# Editing a nanobody against YtxJ

The target is the bacillithiol system redox-active protein YtxJ from an Acidobacteriota bacterium.

Target sequence: MSILTPLADVTDLDAAIAESRERPVLLFKHSRYCGVSCEALDELHAHIDAAGGNTAYKIITVQTHRPVSDAAAQRLGVRHETPQALLLRHGKVIWNASHFRITVTELNRATDGN

Starting nanobody, numbered sequentially along the chain: QVQLVESGGGLVQPGGSLRLSCVASGFSFFTFDINPMGWFRQAPGKEREGLSRIRSSYGGRTSYSDSVKGRFTISRDNAKNTVYLQMNSLKPEDTAVYYCARVLYARGKKWEADYWGQGTQVTVSS

Predicted complex (target, then binder):
């Protein structure tokens, strides 16, 4: 049963990056007061519920966990955006999407076959 | 860990109303709102059925089963980690134990859930 796990600190982020060596990991950067981010979160939940694969799903709420969000951008070498979805394998981002591009269709496509 | 506690059940006459509450604990204050929530019920001898769900997020989209649409209203107060079910025009067929749960949102599919509460009894009888 897939769940969306909050990353509370940089240790959790580092563990999530390490987990990407064993299975795909999707990080979602959430802005809780942003309608675009809330719509993307609804899309993510719909994707997770229908997903049949082995992907692990993590969430970073930027307003409350900015150091974790900053560390993710630094360690993964990607520009920070919100909402932002980052798919990781072997410690590297293999797919990303931001804003209105975070849809069930795009999430399904990105995680298909992984 | 995450705990859900339902309240507000009781005995009511047909046509009456009840408001159920579900208080969540074990979510951090700032993460309750990312979780979609729902109400379910189980009548004696029947399978548990999904009644209503409310998405996470600002603006909280809702959906309802055909059996309760128009009579029941789900809402949430993220500041209080609470989900509500307003039940109007109650019928004897609504007699059941009512549960809240975190809902796994599946498009057009069976409602699945985890972190079940203990339930609250609703009895609709003359």
């Amino acid at each position: 049963m897939s769940i969306l796990t909050p990353l509370a600190d940089v240790t959790d982020l580092d563990a999530a990056i390490a987990e990407s060596r064993e299975r795909p990991v999707l990080l979602f950067k959430h802005s809780r007061y942003c309608g675009v981010s809330c719509e993307a979160l609804d899309e993510l939940h719909a994707h997770i519920d229908a997903a049949g694969g082995n992907t692990a799903y993590k969430i970073i709420t930027v307003q409350t966990h900015r150091p974790v969000s900053d560390a993710a951008a630094q360690r993964l070498g990607v520009r920070h955006e919100t909402p932002q979805a980052l798919l990781l394998r072997h410690g590297k981002v293999i797919w990303n999407a931001s804003h209105f591009r975070i849809t069930v269709t795009e999430l399904n496509r990105a995680t298909d076959g992984n | 860990q995450v705990q859900l506690v339902e309240s507000g059940g009781g005995l009511v006459q047909p046509g009456g109303s009840l408001r159920l509450s579900c208080v969540a604990s074990g979510f951090s204050f700032f993460t309750f709102d990312i979780n979609p929530m729902g109400w379910f019920r189980q009548a004696p001898g029947k399978e548990r059925e999904g009644l209503s769900r409310i998405r996470s997020s600002y603006g909280g989209r809702t959906s309802y089963s055909d059996s309760v649409k128009g009579r029941f209203t789900i809402s949430r107060d993220n500041a209080k980690n609470t989900v509500y079910l307003q039940m109007n025009s109650l019928k004897p067929e609504d007699t059941a134990v009512y549960y809240c749960a975190r809902v796994l949102y599946a498009r057009g599919k069976k409602w699945e859930a985890d972190y079940w509460g203990q339930g609250t009894q609703v009895t609709v009888s003359s």

Every structure and binding outcome here is a computational prediction, and none comes from an assay.

## CDR1 and its neighbours

The first candidate gives the nanobody aspartate in place of Phe30, phenylalanine in place of Thr31 and arginine in place of Tyr58. It ranks about level with the starting design, which remains the incumbent, the best design so far. Position 30 lets go of the target's Arg32 and Thr64, and position 31 leaves its Pro6. The nanobody shifts, and position 58 trades target Cys38 for Arg32 and Tyr33, perhaps offsetting those losses.

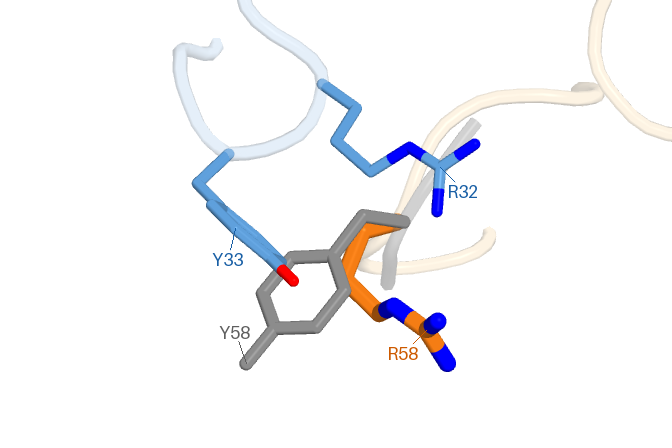
Arginine (orange) in place of Tyr58 (gray) near target Arg32 and Tyr33 (blue), with the old binder laid onto the new pose. Dashes in these pictures mark polar contacts in a single prediction; the text counts only contacts that most of the models share.

With aspartate in place of Phe30, glutamate in place of Thr31 and tyrosine in place of Lys110, the next candidate ranks lower. The old residues at 30 and 31 touch the target's Arg32, Thr64 and Pro6, while Lys110 has no steady partner. The new complex cannot be modelled reliably, so the cause stays open.

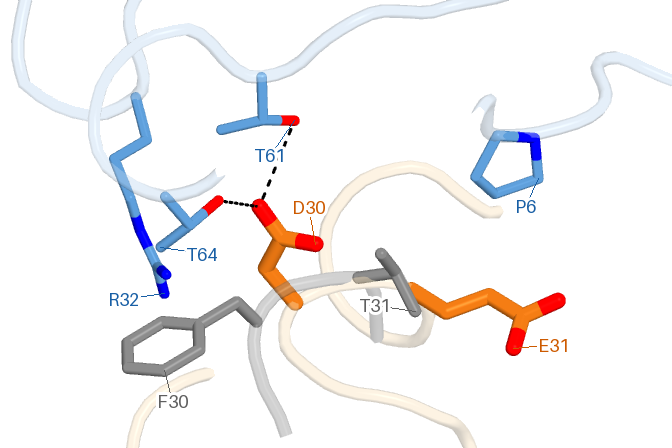
Aspartate in place of Phe30 and glutamate in place of Thr31, with target Pro6, Arg32, Thr61 and Thr64.

Aspartate in place of Pro36, together with tyrosine in place of Ser57, is predicted to weaken binding. In the incumbent, Pro36 rests against target His45 and Ser57 against target Cys38. Added charge or bulk may fit poorly there, but the candidate has no dependable pose to confirm it.

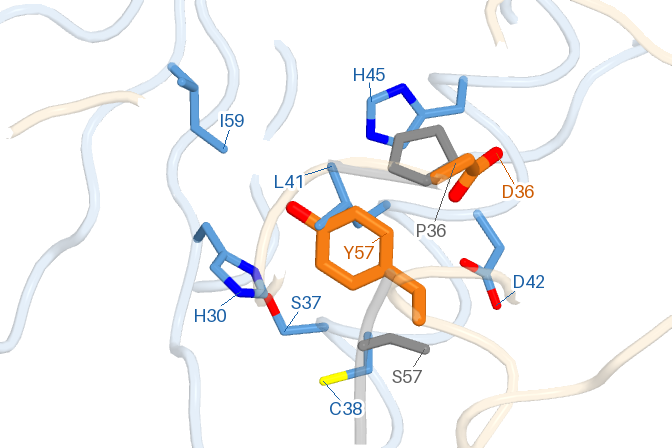
Tyrosine in place of Ser57 and aspartate in place of Pro36, overlaid on the earlier pose near target Cys38 and His45.

A candidate carrying aspartate in place of Phe30, aspartate in place of Ile34 and tyrosine in place of Arg61 comes out behind in the prediction. It removes the hydrophobic side chain nestled against the target's Leu41 and Ile59, and the positive charge paired with its Glu39. Either loss could matter, though the new placement is uncertain.

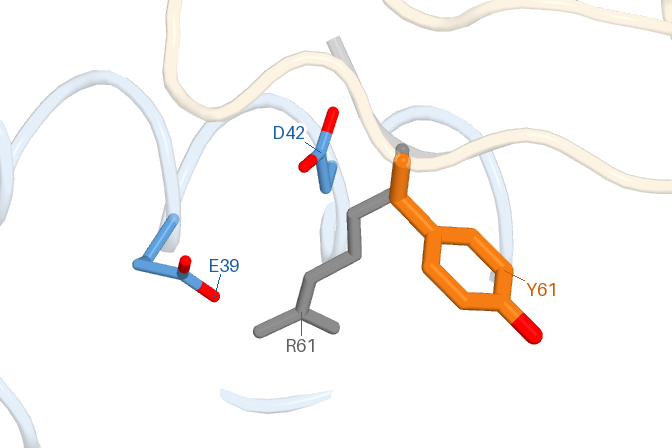
Tyrosine in place of Arg61, overlaid on the earlier pose beside target Glu39 and Asp42.

Next come leucine in place of Phe30, tyrosine in place of Asp33 and arginine in place of Ser56, a combination expected to make a weaker binder. Tyrosine cannot reproduce Asp33's salt bridge to target Arg32, and arginine may crowd the spot where Ser56 grazes target Leu41, Asp42 and His45. Without a trustworthy pose, both explanations are tentative.

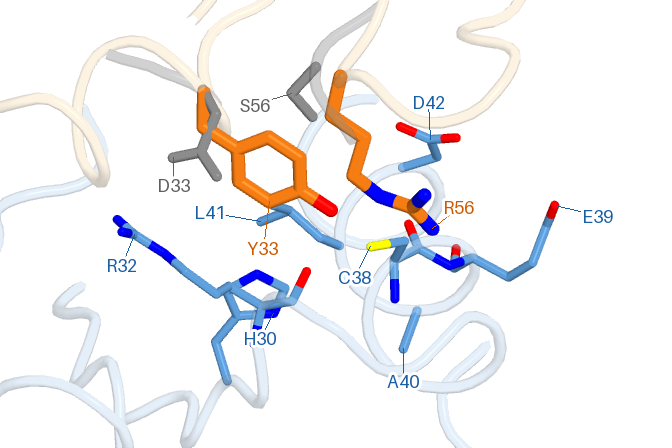
Arginine in place of Ser56 and tyrosine in place of Asp33, overlaid on the earlier pose near target Arg32, Leu41 and Asp42.

## The target helix around Asp42

With aspartate in place of Thr31 and leucine in place of Arg55, the nanobody ranks far higher and becomes the incumbent. Position 31 exchanges its contact with target Pro6 for a salt bridge to Arg32. Leu55 lies against target Asp42, as arginine did, and also meets His45, suggesting that a compact nonpolar side chain suits this helix face.

Elsewhere, the binder's Ser56 gains a backbone hydrogen bond to target Asp42 and its Leu104 reaches target Ile3, while its Phe30 loses contact. Neither edit is tested alone, so they share the credit.

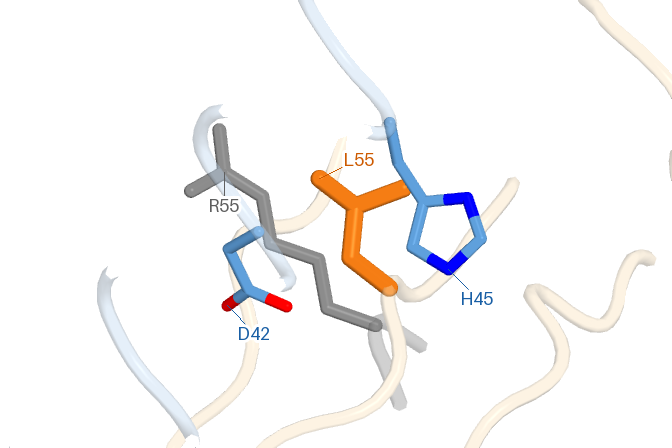
Leucine in place of Arg55, beside target Asp42 and His45.

On this new background, aspartate in place of Phe30, tyrosine in place of Leu55 and asparagine in place of Ala106 are together predicted to be harmful. Asp30 gains a salt bridge to target Arg32 and a hydrogen bond to Thr64, and Tyr55 extends to target Ala46. Position 106, however, loses its backbone hydrogen bond to target Asp49. New contacts evidently do not guarantee a higher rank.

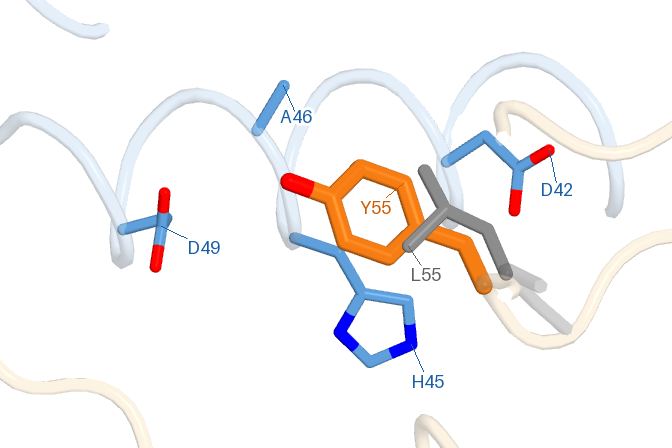
Tyrosine in place of Leu55, with target Asp42, His45, Ala46 and Asp49.

Pairing glutamate in place of Asp33 with tyrosine in place of Leu55 gives a candidate that ranks lower. Glu33 preserves the salt bridge to target Arg32, and Tyr55 adds contact with target Ala46 and a hydrogen bond to Asp49. Both side chains are larger than before, but the contacts do not explain the drop.

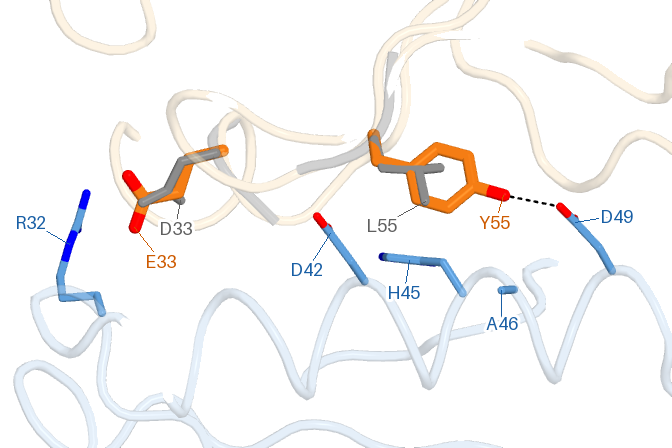
Tyrosine in place of Leu55 and glutamate in place of Asp33, with target Arg32, His45, Ala46 and Asp49.

The next candidate has aspartate in place of Phe29, glutamate in place of Asp31 and threonine in place of Ser56. It comes out ahead in the prediction, and all three edits carry forward. Thr56 keeps serine's hydrogen bonds to target Asp42 and its contact with Leu41, where an extra methyl group may improve the fit.

Position 29 stays peripheral, and position 31 loses its salt bridge. Meanwhile the binder's Phe30 returns to target Arg32 and Thr64, and its Ser57 meets target Glu39, so the gain may be partly indirect.

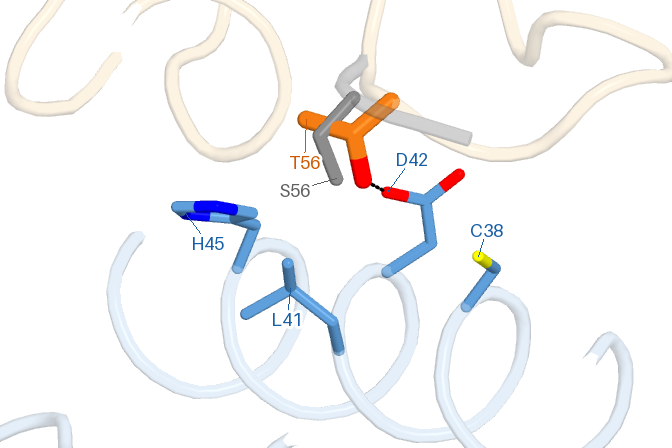
Threonine in place of Ser56, among target Cys38, Leu41, Asp42 and His45.

Aspartate in place of Phe30, tyrosine in place of Leu55 and serine in place of Thr56 are predicted to weaken binding greatly. Position 30 moves from the target's Arg32 and Thr64 to its Thr61, and binder Ser57 loses target Glu39. Ser56 retains threonine's contacts, and Tyr55 again bonds to target Asp49. Every candidate with Tyr55 has fallen behind, which suggests the ring fits less well than leucine, although it always arrives with other edits.

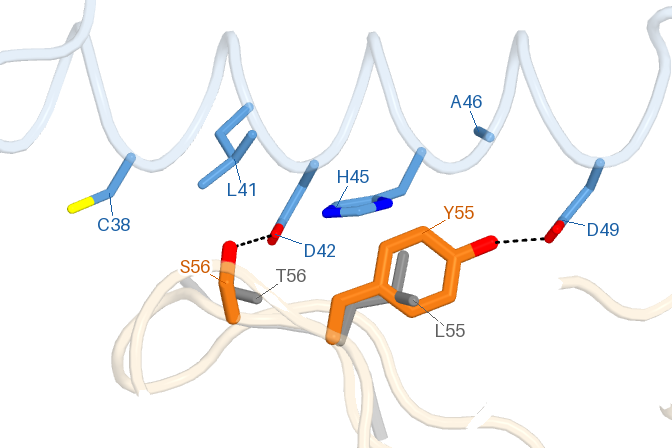
Serine in place of Thr56 and tyrosine in place of Leu55, with target Leu41, Asp42, His45 and Asp49.

## Around the target's Asp49 and Thr64

A candidate with alanine in place of Phe30, phenylalanine in place of Arg53 and tyrosine in place of Arg107 ranks far lower. In the incumbent, Arg53 forms a salt bridge with target Asp49, and Arg107 hydrogen-bonds to the target backbone at Asp49 and Ala51. Losing those arginines along with the Phe30 ring is plausibly costly, though no reliable pose emerges.

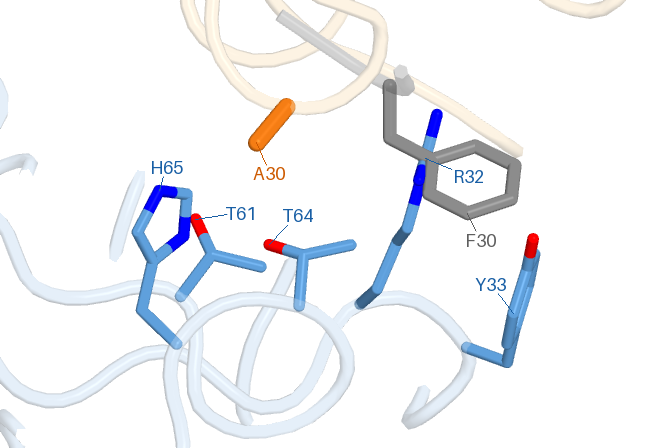
Alanine in place of Phe30, near target Arg32, Tyr33 and Thr64.

Tyrosine in place of Asp29, tyrosine in place of Phe30 and asparagine in place of Arg61 are predicted to be harmless but no improvement, so the incumbent stays. Tyr29 finds no lasting partner, and Tyr30 covers target Arg32 and Thr64 as phenylalanine does. Asn61 hydrogen-bonds to target Asp42 but gives up the salt bridges to Glu39 and Glu43, which suggests those bridges are dispensable here.

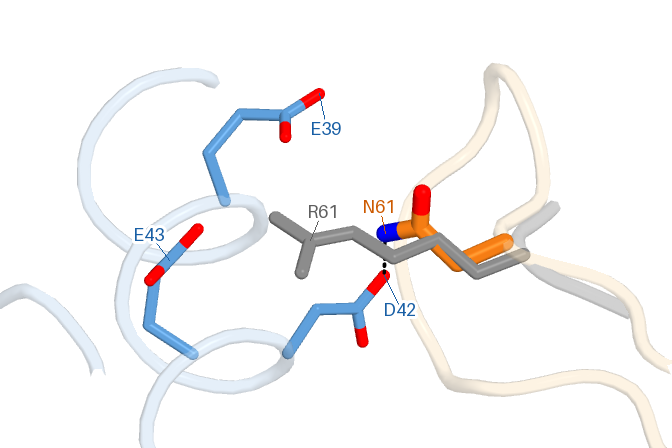
Asparagine in place of Arg61, with target Glu39, Asp42 and Glu43.

With lysine in place of Arg61, arginine in place of Ala106 and lysine in place of Arg107, the ranking hardly moves and the incumbent is kept. Position 61 loses its salt bridges, but hydrogen bonds persist from position 106 to target Asp49 and from 107 to target Ala51. A new bond between binder Glu31 and target Thr61 may help balance the packing lost at binder Phe30 and Leu55.

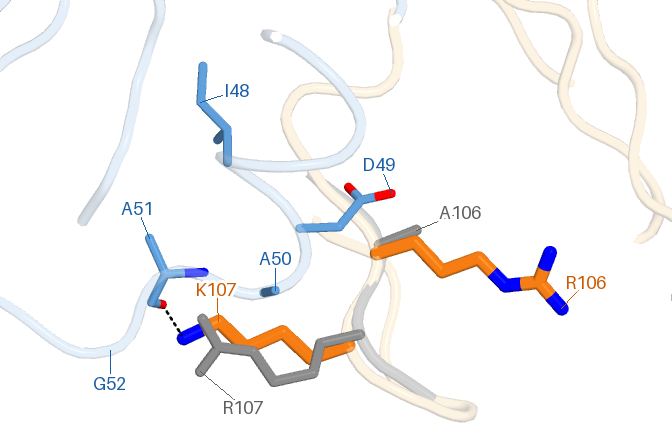
Lysine in place of Arg107 and arginine in place of Ala106, beside the target stretch from Ile48 to Gly52.

Glutamine in place of Phe30, asparagine in place of Ala106 and methionine in place of Arg107 yield what is expected to be a weaker binder. Gln30 only brushes the surface the ring covered, Met107 loses arginine's bonds to the target backbone, and binder Tyr58 leaves target Cys38. Asn106 keeps the backbone bond to target Asp49, so the other edits seem likelier causes.

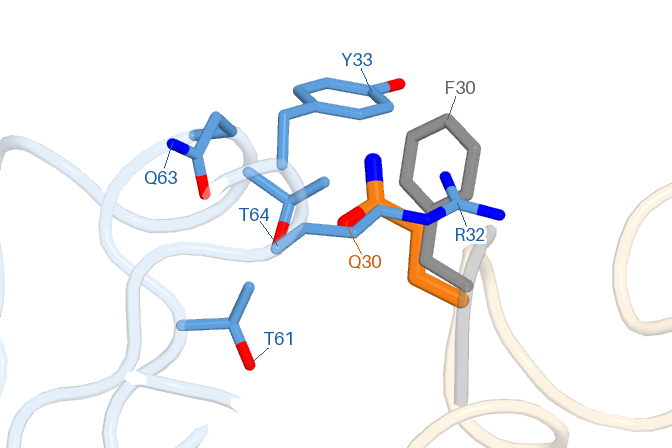
Glutamine in place of Phe30, near target Arg32, Thr61 and Thr64.

## CDR2 and the flanking loops

The next candidate puts arginine in place of Gly59, proline in place of Gly60 and tryptophan in place of Ala106. It ranks higher and takes over as the incumbent. Where the glycines had no steady contacts, Arg59 and Pro60 lightly touch target Glu39 and Asp42, respectively. Trp106 keeps the backbone bond to target Asp49, while binder Arg61 loses its bridge to Glu39. The contacts do not account for the gain, though replacing flexible glycines may steady the loop.

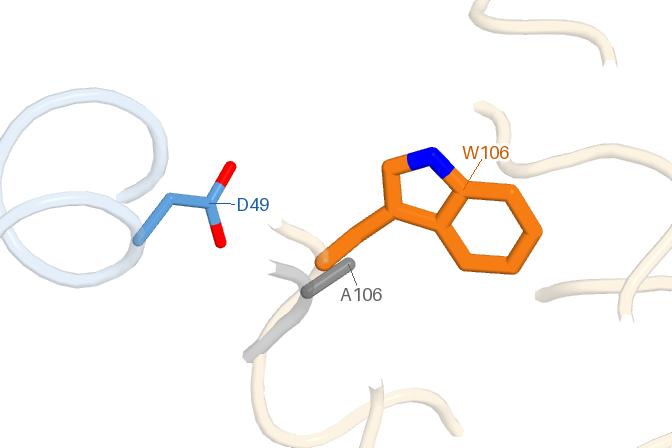
Tryptophan in place of Ala106, beside target Asp49.

Arginine in place of Leu55, arginine in place of Tyr58 and tyrosine in place of Arg61 come out far behind in the prediction. Arg55 gains a salt bridge to target Asp49 but leaves His45. Position 58 loses target Gly35, its partner in this incumbent, and position 61 loses its bridge to target Glu43. Hydrogen bonds from the binder's Ser57 and Trp106 to the target's Glu39 and Asp49 also vanish. Along this acidic helix, fit appears to matter more than added positive charge.

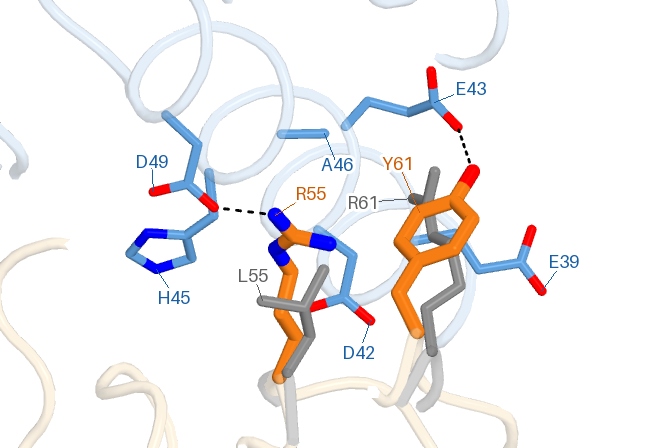
Arginine in place of Leu55 and tyrosine in place of Arg61, with target Asp42, Glu43, His45 and Asp49.

A nanobody with glutamine in place of Asp33, asparagine in place of Pro36 and glutamate in place of Tyr58 is expected to be a much weaker binder. The salt bridge from position 33 to target Arg32 becomes a plain hydrogen bond. Asn36 adds a hydrogen bond to target His45 but lacks proline's rigidity. Glu58 loses contact with target Gly35 and may be repelled by the acidic helix. Any of these could contribute.

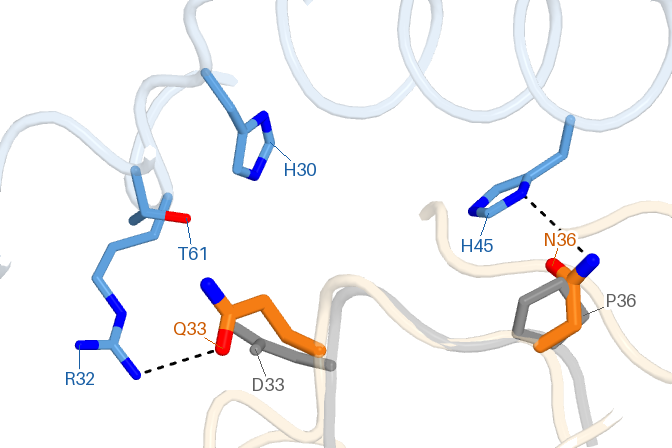
Glutamine in place of Asp33 and asparagine in place of Pro36, with target His30, Arg32, His45 and Thr61.

Threonine in place of Glu31, lysine in place of Ser57 and lysine in place of Tyr105 together rank lower. In this incumbent, Glu31 forms a salt bridge with target Arg32 and hydrogen bonds with Thr61 and Thr64, all of which threonine loses. Lys57 trades side-chain hydrogen bonds for a salt bridge to target Glu39, and Lys105 reaches the backbone of target Ala51, apparently without making up the difference.

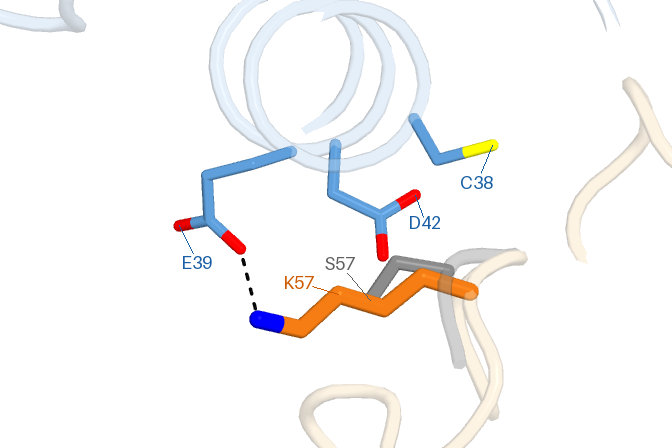
Lysine in place of Ser57, beside target Cys38, Glu39 and Asp42.

## The whole interface

The best design overall carries Asp29, Glu31, Leu55, Thr56, Arg59, Pro60 and Trp106. It ranks far higher than the starting nanobody, and its interface is predicted with confidence.

Final sequence: QVQLVESGGGLVQPGGSLRLSCVASGFSDFEFDINPMGWFRQAPGKEREGLSRILTSYRPRTSYSDSVKGRFTISRDNAKNTVYLQMNSLKPEDTAVYYCARVLYWRGKKWEADYWGQGTQVTVSS

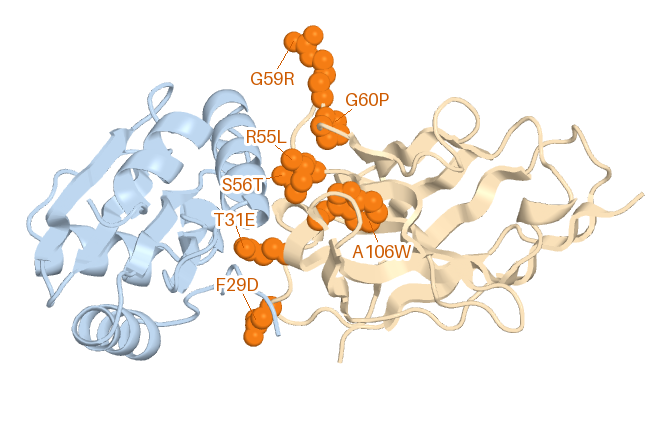
The final complex, with the target pale blue, the binder pale orange and the side chains that differ from the start as orange spheres.

Because the edits come in groups, preferences at single positions are inferences. In CDR1, the predictions favor acidic side chains facing target Arg32, supplied by Glu31 and Asp33. They also favor keeping hydrophobic Ile34 against the target's Leu41 and Ile59, and Pro36 against its His45.

Along the target helix, they favor compact side chains: nonpolar Leu55, with Thr56 and Ser57 hydrogen-bonding to target Asp42. Around these, the binder's Arg53 pairs with target Asp49 and its Tyr58 covers target Gly35. Binder Arg61 pairs with target Glu43 but seems more replaceable. In CDR3, Leu104 meets target Ile3, and position 106 holds target Asp49 through a backbone bond that several side chains allow.

The predictions discourage combinations that remove the charge from the binder's Glu31, Asp33 or Arg53, put an acid at 34 or 36, or bring large side chains into 55 through 57. No candidate that drops the aromatic ring at binder position 30 comes out ahead, even when its replacement gains a salt bridge.